Mutating a minibinder against a YCII-related domain-containing protein

The target was a YCII-related domain-containing protein from Bacteroidota, possibly a single domain of it.

Target sequence: MFFIVRSQDHADKLAVRQEFTADHKAFLAKYTDQILIPGTLFLEEGGAAQGSIWIIKADSKEEVEKICLQDPFRINGLRKSVEIFIWSRVFPDKQVTI

Starting binder sequence: SSPAERGLEARLLRRLIRLRRIRPALRAKGLATKDNAEYASARRQQHEIGMANPDVAVEFTREVEANPDEYGLNQ

In silico complex, binder last:
Amino acid sequence: MFFIVRSQDHADKLAVRQEFTADHKAFLAKYTDQILIPGTLFLEEGGAAQGSIWIIKADSKEEVEKICLQDPFRINGLRKSVEIFIWSRVFPDKQVTI
Amino acid sequence: SSPAERGLEARLLRRLIRLRRIRPALRAKGLATKDNAEYASARRQQHEIGMANPDVAVEFTREVEANPDEYGLNQ
């Protein structure tokens, strides 16, 4: 089953992002089998990070929620919001390389 | 989980909570975290415990988010 996690960051906590980037990357590496494509959102090229969209493969929404709660960015208060969506591909047989 | 595993997890959760409070305590004293040895040690221990203990990390995050003022999330 596929999920999308949409995060929004607090605009005034960029220092938290800087301090915990290494920890965050270690967390993403730990869950590489579930968090297939972690990505950062920007409004403009070269601008400040706004949040994230993750493409996740997992067996349940509860599993995805527990993974999100282990994110060092979330533990240290960067995330203003974290939303979990079930993601259904319109063309499930189509393959795309990013 | 066994009673021994639950006992360990409870102690680890209390340790994470204590470590997490060091940053707001320094801020209340007007002290920086940069180059602070106690904060640096606490930060490393928090990371290591959370990585090794997923269920404890989950419970810890829920505790922090339920009490944002206590843990300095609104600063």

All structures and binding outcomes described here were computed, and none was measured.

1. The first candidate changed the binder's A to P at position 37 and H to F at position 47, both in helix 2, and came out ahead in the prediction. H47 had rested against the target's D23. F47 kept that contact and also reached target P72, while binder R23 gained a hydrogen bond to target N76. Position 37 made no lasting contact as either residue. A phenyl ring against a proline is a favorable nonpolar pairing and could explain the gain, but neither mutation was tested alone. Both were carried forward.

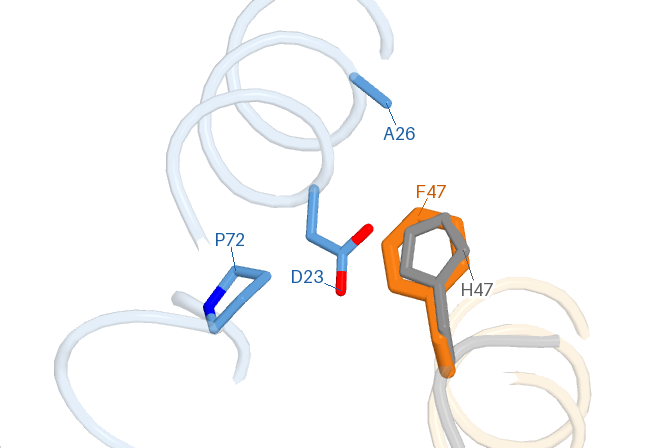
H to F at binder position 47, with the old side chain in gray, the new one in orange and target D23, A26 and P72 in blue. Here and below, any dashes link polar atoms that lie close in one sampled model; some don't hold up in repeat predictions, and the text doesn't count them.

2. Changing R to E at position 15 and I to M at position 17, in helix 1, gave a predicted loss against the best design so far. Neither position engaged the target before or after. Elsewhere, binder R23 gave up its hydrogen bond to target N76 and formed a salt bridge with target E19. Binder F47 reached target A26, and binder R62 paired with target E65. These scattered changes offered no clear explanation, and both mutations were dropped.

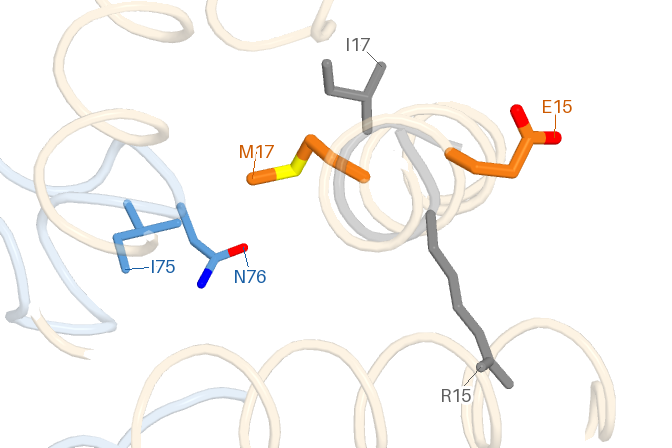
R to E at position 15 and I to M at position 17, with the old binder laid onto the new pose and target I75 and N76 drawn.

3. With L to Q at position 73, in a loop near the binder's C terminus, the prediction stayed about level. L73 had hydrogen-bonded through its backbone to target K13, whereas Q73 only grazed K13 and the target stretch from R74 to G77. That peripheral bond apparently counted for little. The leucine stayed.

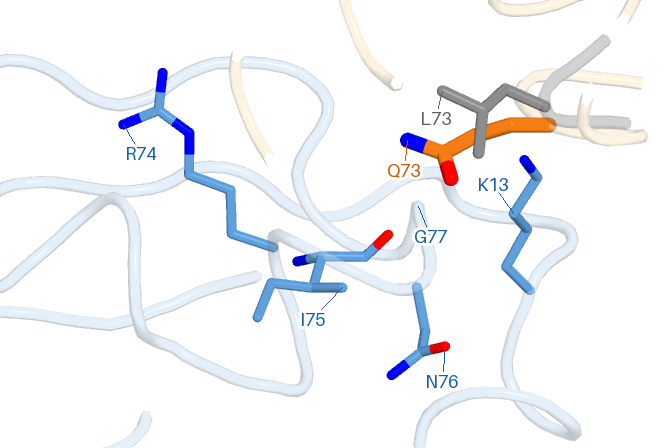
L to Q at position 73, beside target K13, R74, I75, N76 and G77.

4. R to K at position 43, in helix 2, left the binder about as likely to bind, by the model. The arginine had formed salt bridges with target E19 and D23, hydrogen-bonded to the backbone of E19 and leaned on target F20. Lysine lay against E19 and F20 and kept the E19 salt bridge, but lost the backbone bond and the link to D23. A positive charge on a long aliphatic stem seemed to be enough here. R43 was retained.

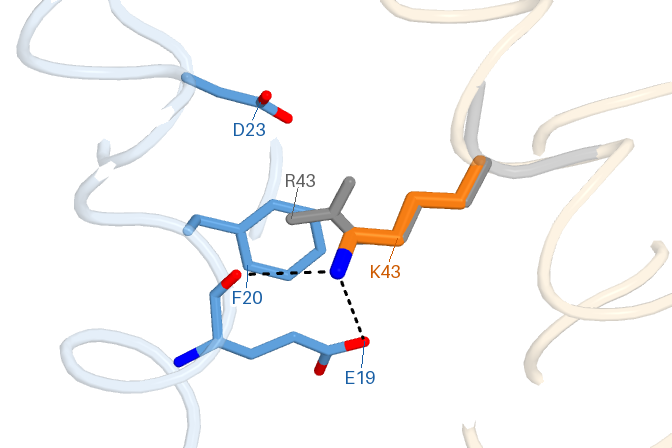
R to K at position 43, with target E19, F20 and D23.

5. A large predicted loss followed from R to D at position 20, in helix 1, together with R to A at position 62, in helix 3. R20 had brushed target I75 and N76, and R62 had lain against target L69. Neither replacement held a contact, although binder F47 picked up target A26. Alanine was probably too short to cover the leucine, and the pair also removed positive charge from a binder facing several acidic side chains. The blame could not be divided, and neither mutation was kept.

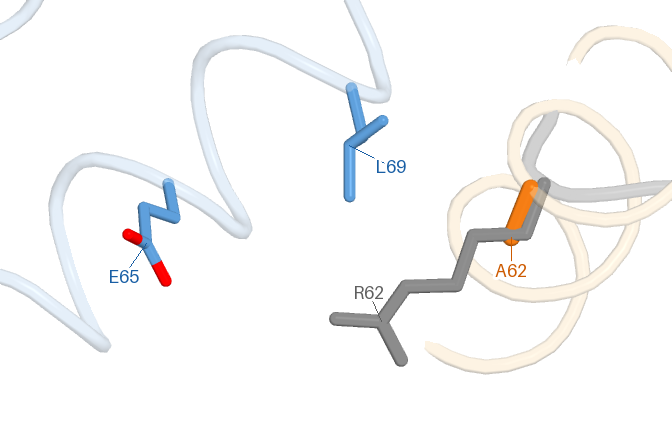
R to A at position 62, near target E65 and L69.

6. P to V at position 24, in helix 1, made the binder more likely to bind, by the model. Neither residue had a persistent contact with the target, and the only interface change was that binder E65 stopped resting against target R74, though their salt bridge remained. The contacts therefore did not explain the gain. Proline lacks the amide hydrogen that a helix uses for its backbone bonds, so valine may have steadied helix 1 next to R23. This candidate became the best design so far.

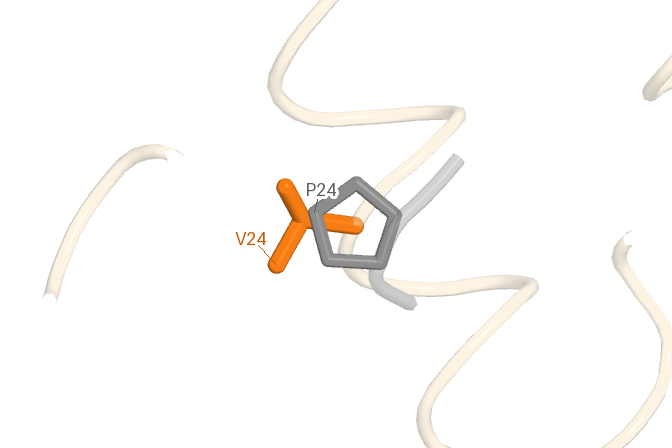
P to V at position 24, with no target residue close enough to be drawn.

7. The next candidate combined A to H at position 57 with R to D at position 62, both in helix 3, and fell far behind in the prediction. A57 had sat at the fringe of target L69 and Q70, and R62 had covered L69. The mutant could not be placed reliably on the target, so its contacts were unknown. Histidine may have crowded the interface, or aspartate may have left L69 uncovered while repelling nearby target E65. Both were discarded.

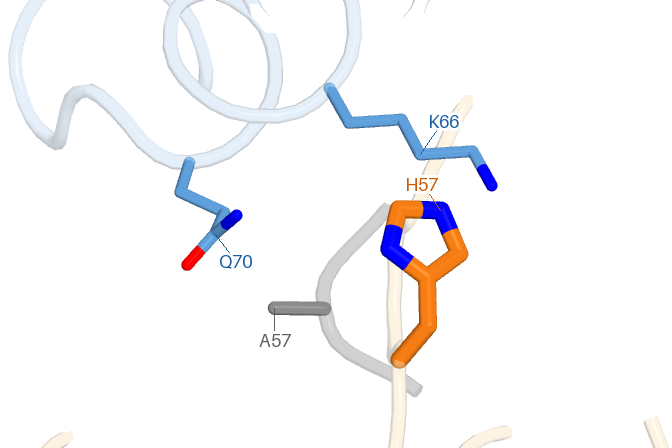
A to H at position 57, with the variant laid onto the earlier design's pose beside target K66 and Q70.

8. P to G at position 54, in helix 3, brought neither a predicted gain nor a loss to speak of. The proline had only skimmed target K30, Y31 and Q70, and glycine still skimmed K30 and Q70. Trading a rigid residue for a flexible one seemed to matter little at this edge of the interface, and P54 remained.

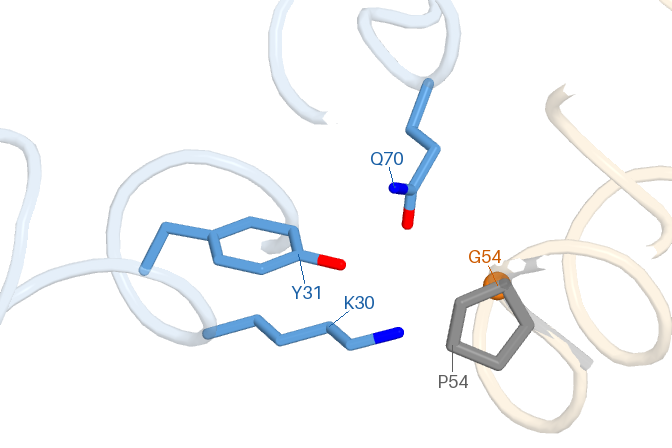
P to G at position 54, near target K30, Y31 and Q70.

9. The candidate with Q to E at position 46, in helix 2, came out roughly even with the best design so far. Both side chains made only glancing contact with target I75 and N76. Binder R20 gained a hydrogen bond to N76, and binder E65 settled against target R74 again, without moving the prediction. A negative charge was evidently tolerated at this lightly engaged position, but it was not adopted.

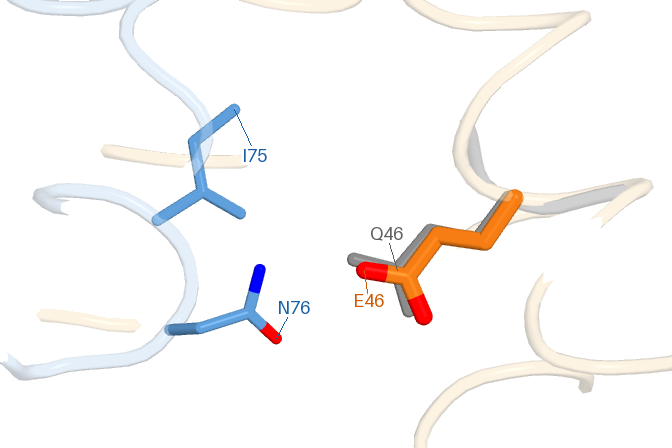
Q to E at position 46, with target I75 and N76.

10. R to E at position 15 returned, now with R to K at position 44 in helix 2, and the predicted chance of binding was essentially unchanged. Neither position held on to the target in either form. This hinted that the methionine at position 17 had been the liability in candidate 2, although the partner mutation and the parent design both differed. Neither change was carried forward.

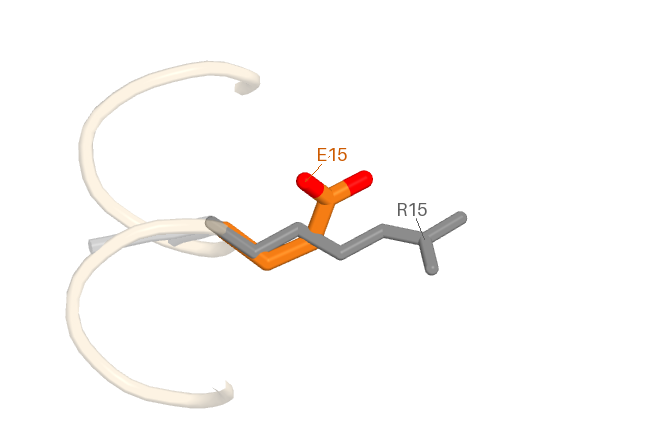
R to E at position 15, with no target residue near enough to be shown.

11. Changing R to F at position 23, in helix 1, and Y to D at position 39, in helix 2, made the binder far less likely to bind, by the model. R23 had donated a hydrogen bond to target N76, while Y39 had both lain against target E19 and hydrogen-bonded to it. No trustworthy complex emerged for the mutant. A phenylalanine side chain cannot donate such a bond, and aspartate would bring like charge toward E19, so either could have contributed. Both were rejected.

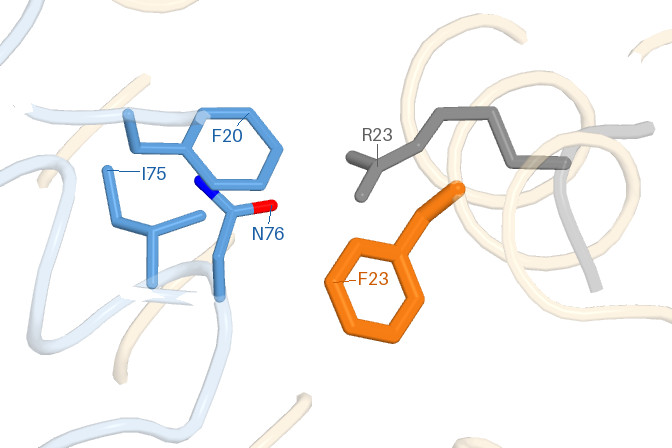
R to F at position 23, with the variant laid onto the earlier design's pose and target F20, I75 and N76 drawn.

12. R to V at position 23, paired with V to D at position 58 in helix 3, produced a large predicted loss. V23 no longer reached target N76. V58 had nestled among target K66, L69 and Q70, and D58 still met K66 and L69 while hydrogen-bonding to Q70. Binder Y39 and R43 also lost their close fit against target E19, though binder F47 gained target A26. Placing a carboxylate against a leucine may have cost more than the new bond repaid, but the missing arginine was an equally plausible cause. The pair was dropped.

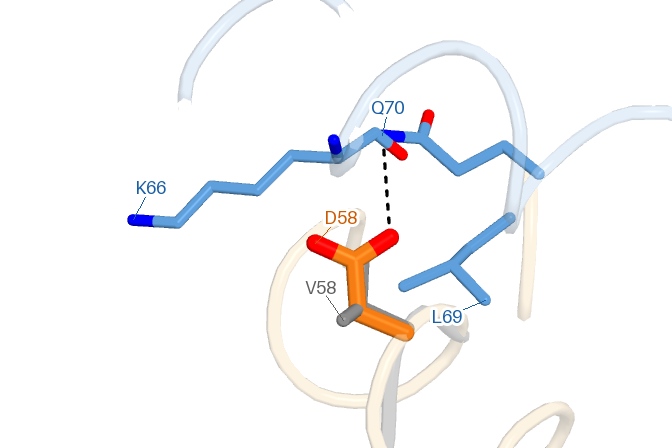
V to D at position 58, among target K66, L69 and Q70.

13. With G to W at position 50, in helix 2, and R to Y at position 62, the candidate finished about level in the prediction. G50 had scarcely reached target K30, whereas the tryptophan lay against target Q70 and I75 and hydrogen-bonded to the backbone of Q70. Y62 covered target L69 as the arginine had, suggesting that reach mattered more than charge there. Binder R27 gained a salt bridge with target E19, binder V64 met target I75, and binder F47 moved from target P72 to A26. However, binder R43 lost its bond to the E19 backbone, and binder L73 its bond to target K13. The added bulk seemed to trade old contacts for new ones, and neither mutation was kept.

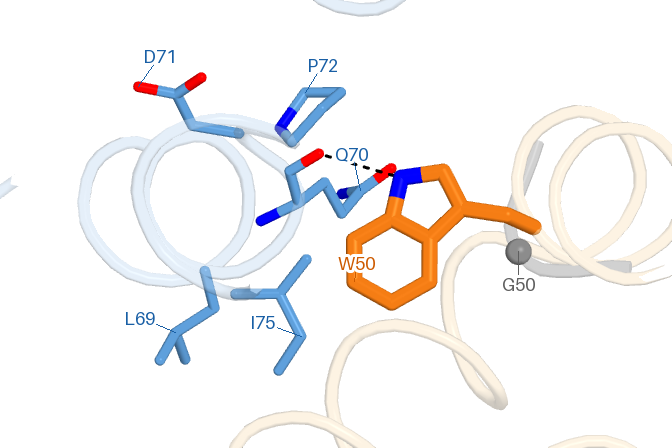
G to W at position 50, with target L69, Q70, D71, P72 and I75.

14. Y to R at position 39 and F to L at position 47 together put the candidate far behind in the prediction. The tyrosine's hold on target E19 and the phenylalanine's contacts with target D23 and P72 were both at stake, and the model found no dependable placement without these rings. Arginine could in principle pair with E19, but that did not rescue this combination. Which substitution did more harm was unclear, and both aromatic residues stayed.

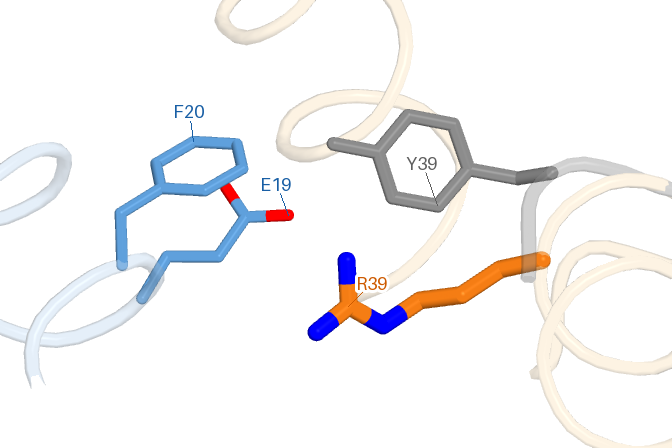
Y to R at position 39, with the variant laid onto the earlier design's pose near target E19 and F20.

15. On its own, Y to S at position 39 caused a large predicted loss. Serine made no lasting contact where tyrosine had engaged target E19, and the binder shifted on the target. Hydrogen bonds from binder R20 to the target's I75 backbone, binder R23 to target N76 and binder R43 to the E19 backbone all disappeared. A hydroxyl without the ring's reach and surface was apparently not enough, which suggested that Y39 helped set the whole pose. It was retained.

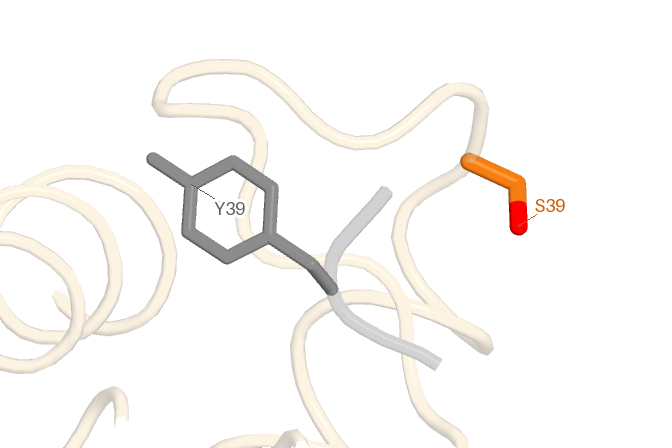
Y to S at position 39, with the old binder laid onto the new pose and no target residue close enough to be drawn.

16. The binder was less likely to bind, by the model, after R to L at position 20. In the best design so far, R20 hydrogen-bonded to the backbone of target I75. Leucine cannot do this with its side chain and held no contact, and a new salt bridge between binder R62 and target E65 did not compensate. A long hydrogen-bond donor appeared to suit this position, in keeping with the loss in candidate 5. The arginine stayed.

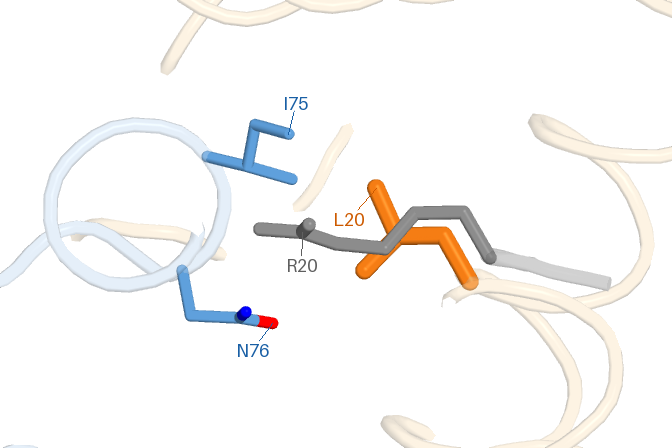
R to L at position 20, near target I75 and N76.

17. Y to N at position 39 came out far behind in the prediction. Y39 had supplied both surface contact and a hydrogen bond to target E19, and with asparagine the model could not settle on a credible complex. Asparagine can donate a hydrogen bond but, like serine, was probably too short and offered too little nonpolar surface. The mutation was discarded.

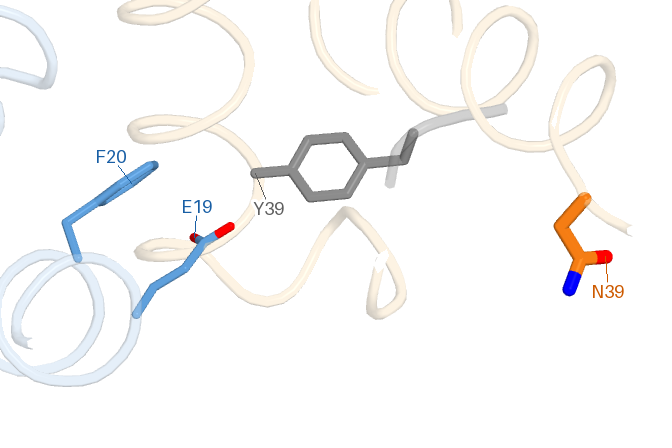
Y to N at position 39, with the variant laid onto the earlier design's pose beside target E19 and F20.

The best design overall was candidate 6, which carried P to V at position 24, A to P at position 37 and H to F at position 47. It came out ahead of the starting binder in the prediction, and its interface was modelled with confidence.

Final binder sequence: SSPAERGLEARLLRRLIRLRRIRVALRAKGLATKDNPEYASARRQQFEIGMANPDVAVEFTREVEANPDEYGLNQ

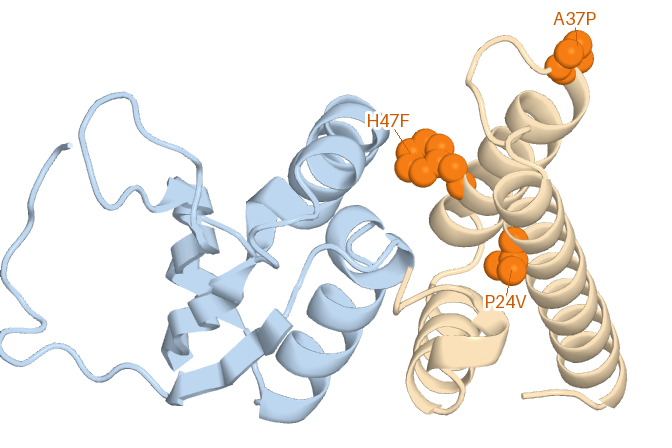
The whole final complex, with the target in pale blue, the binder in pale orange and the side chains that differ from the start as orange spheres.

Against this target, the predictions favored tyrosine at binder position 39, with its ring and hydroxyl both engaging target E19. Every candidate that replaced it fared much worse. Nearby, position 43 took either arginine or lysine against target E19 and F20. Phenylalanine at 47, spanning target D23 and P72, belonged to an improved pair but was never isolated. In helix 1, the predictions favored arginine at 20, bonding to the target's I75 backbone, and probably at 23, bonding to target N76. They also preferred valine to proline at 24, away from the target.

The rest of the modelled interface was largely nonpolar. Binder M51 lay against target A26, F27 and K30, and binder V58, F60, T61 and R62 covered the patch around target L69 and I75, flanked by the salt bridge from binder E65 to target R74. Of these binder positions, only 58 and 62 were varied, always alongside another mutation. Those results pointed toward a nonpolar residue at 58 and a large one, arginine or tyrosine, at 62.

The predictions argued against short polar residues at 39, against losing the arginines at 20 and 23 and, more tentatively, against aspartate or too small a side chain facing target L69. The changes tried at the lightly engaged positions 46 and 54, and in the loop at 73, made little difference, and extra contacts alone did not guarantee a predicted gain.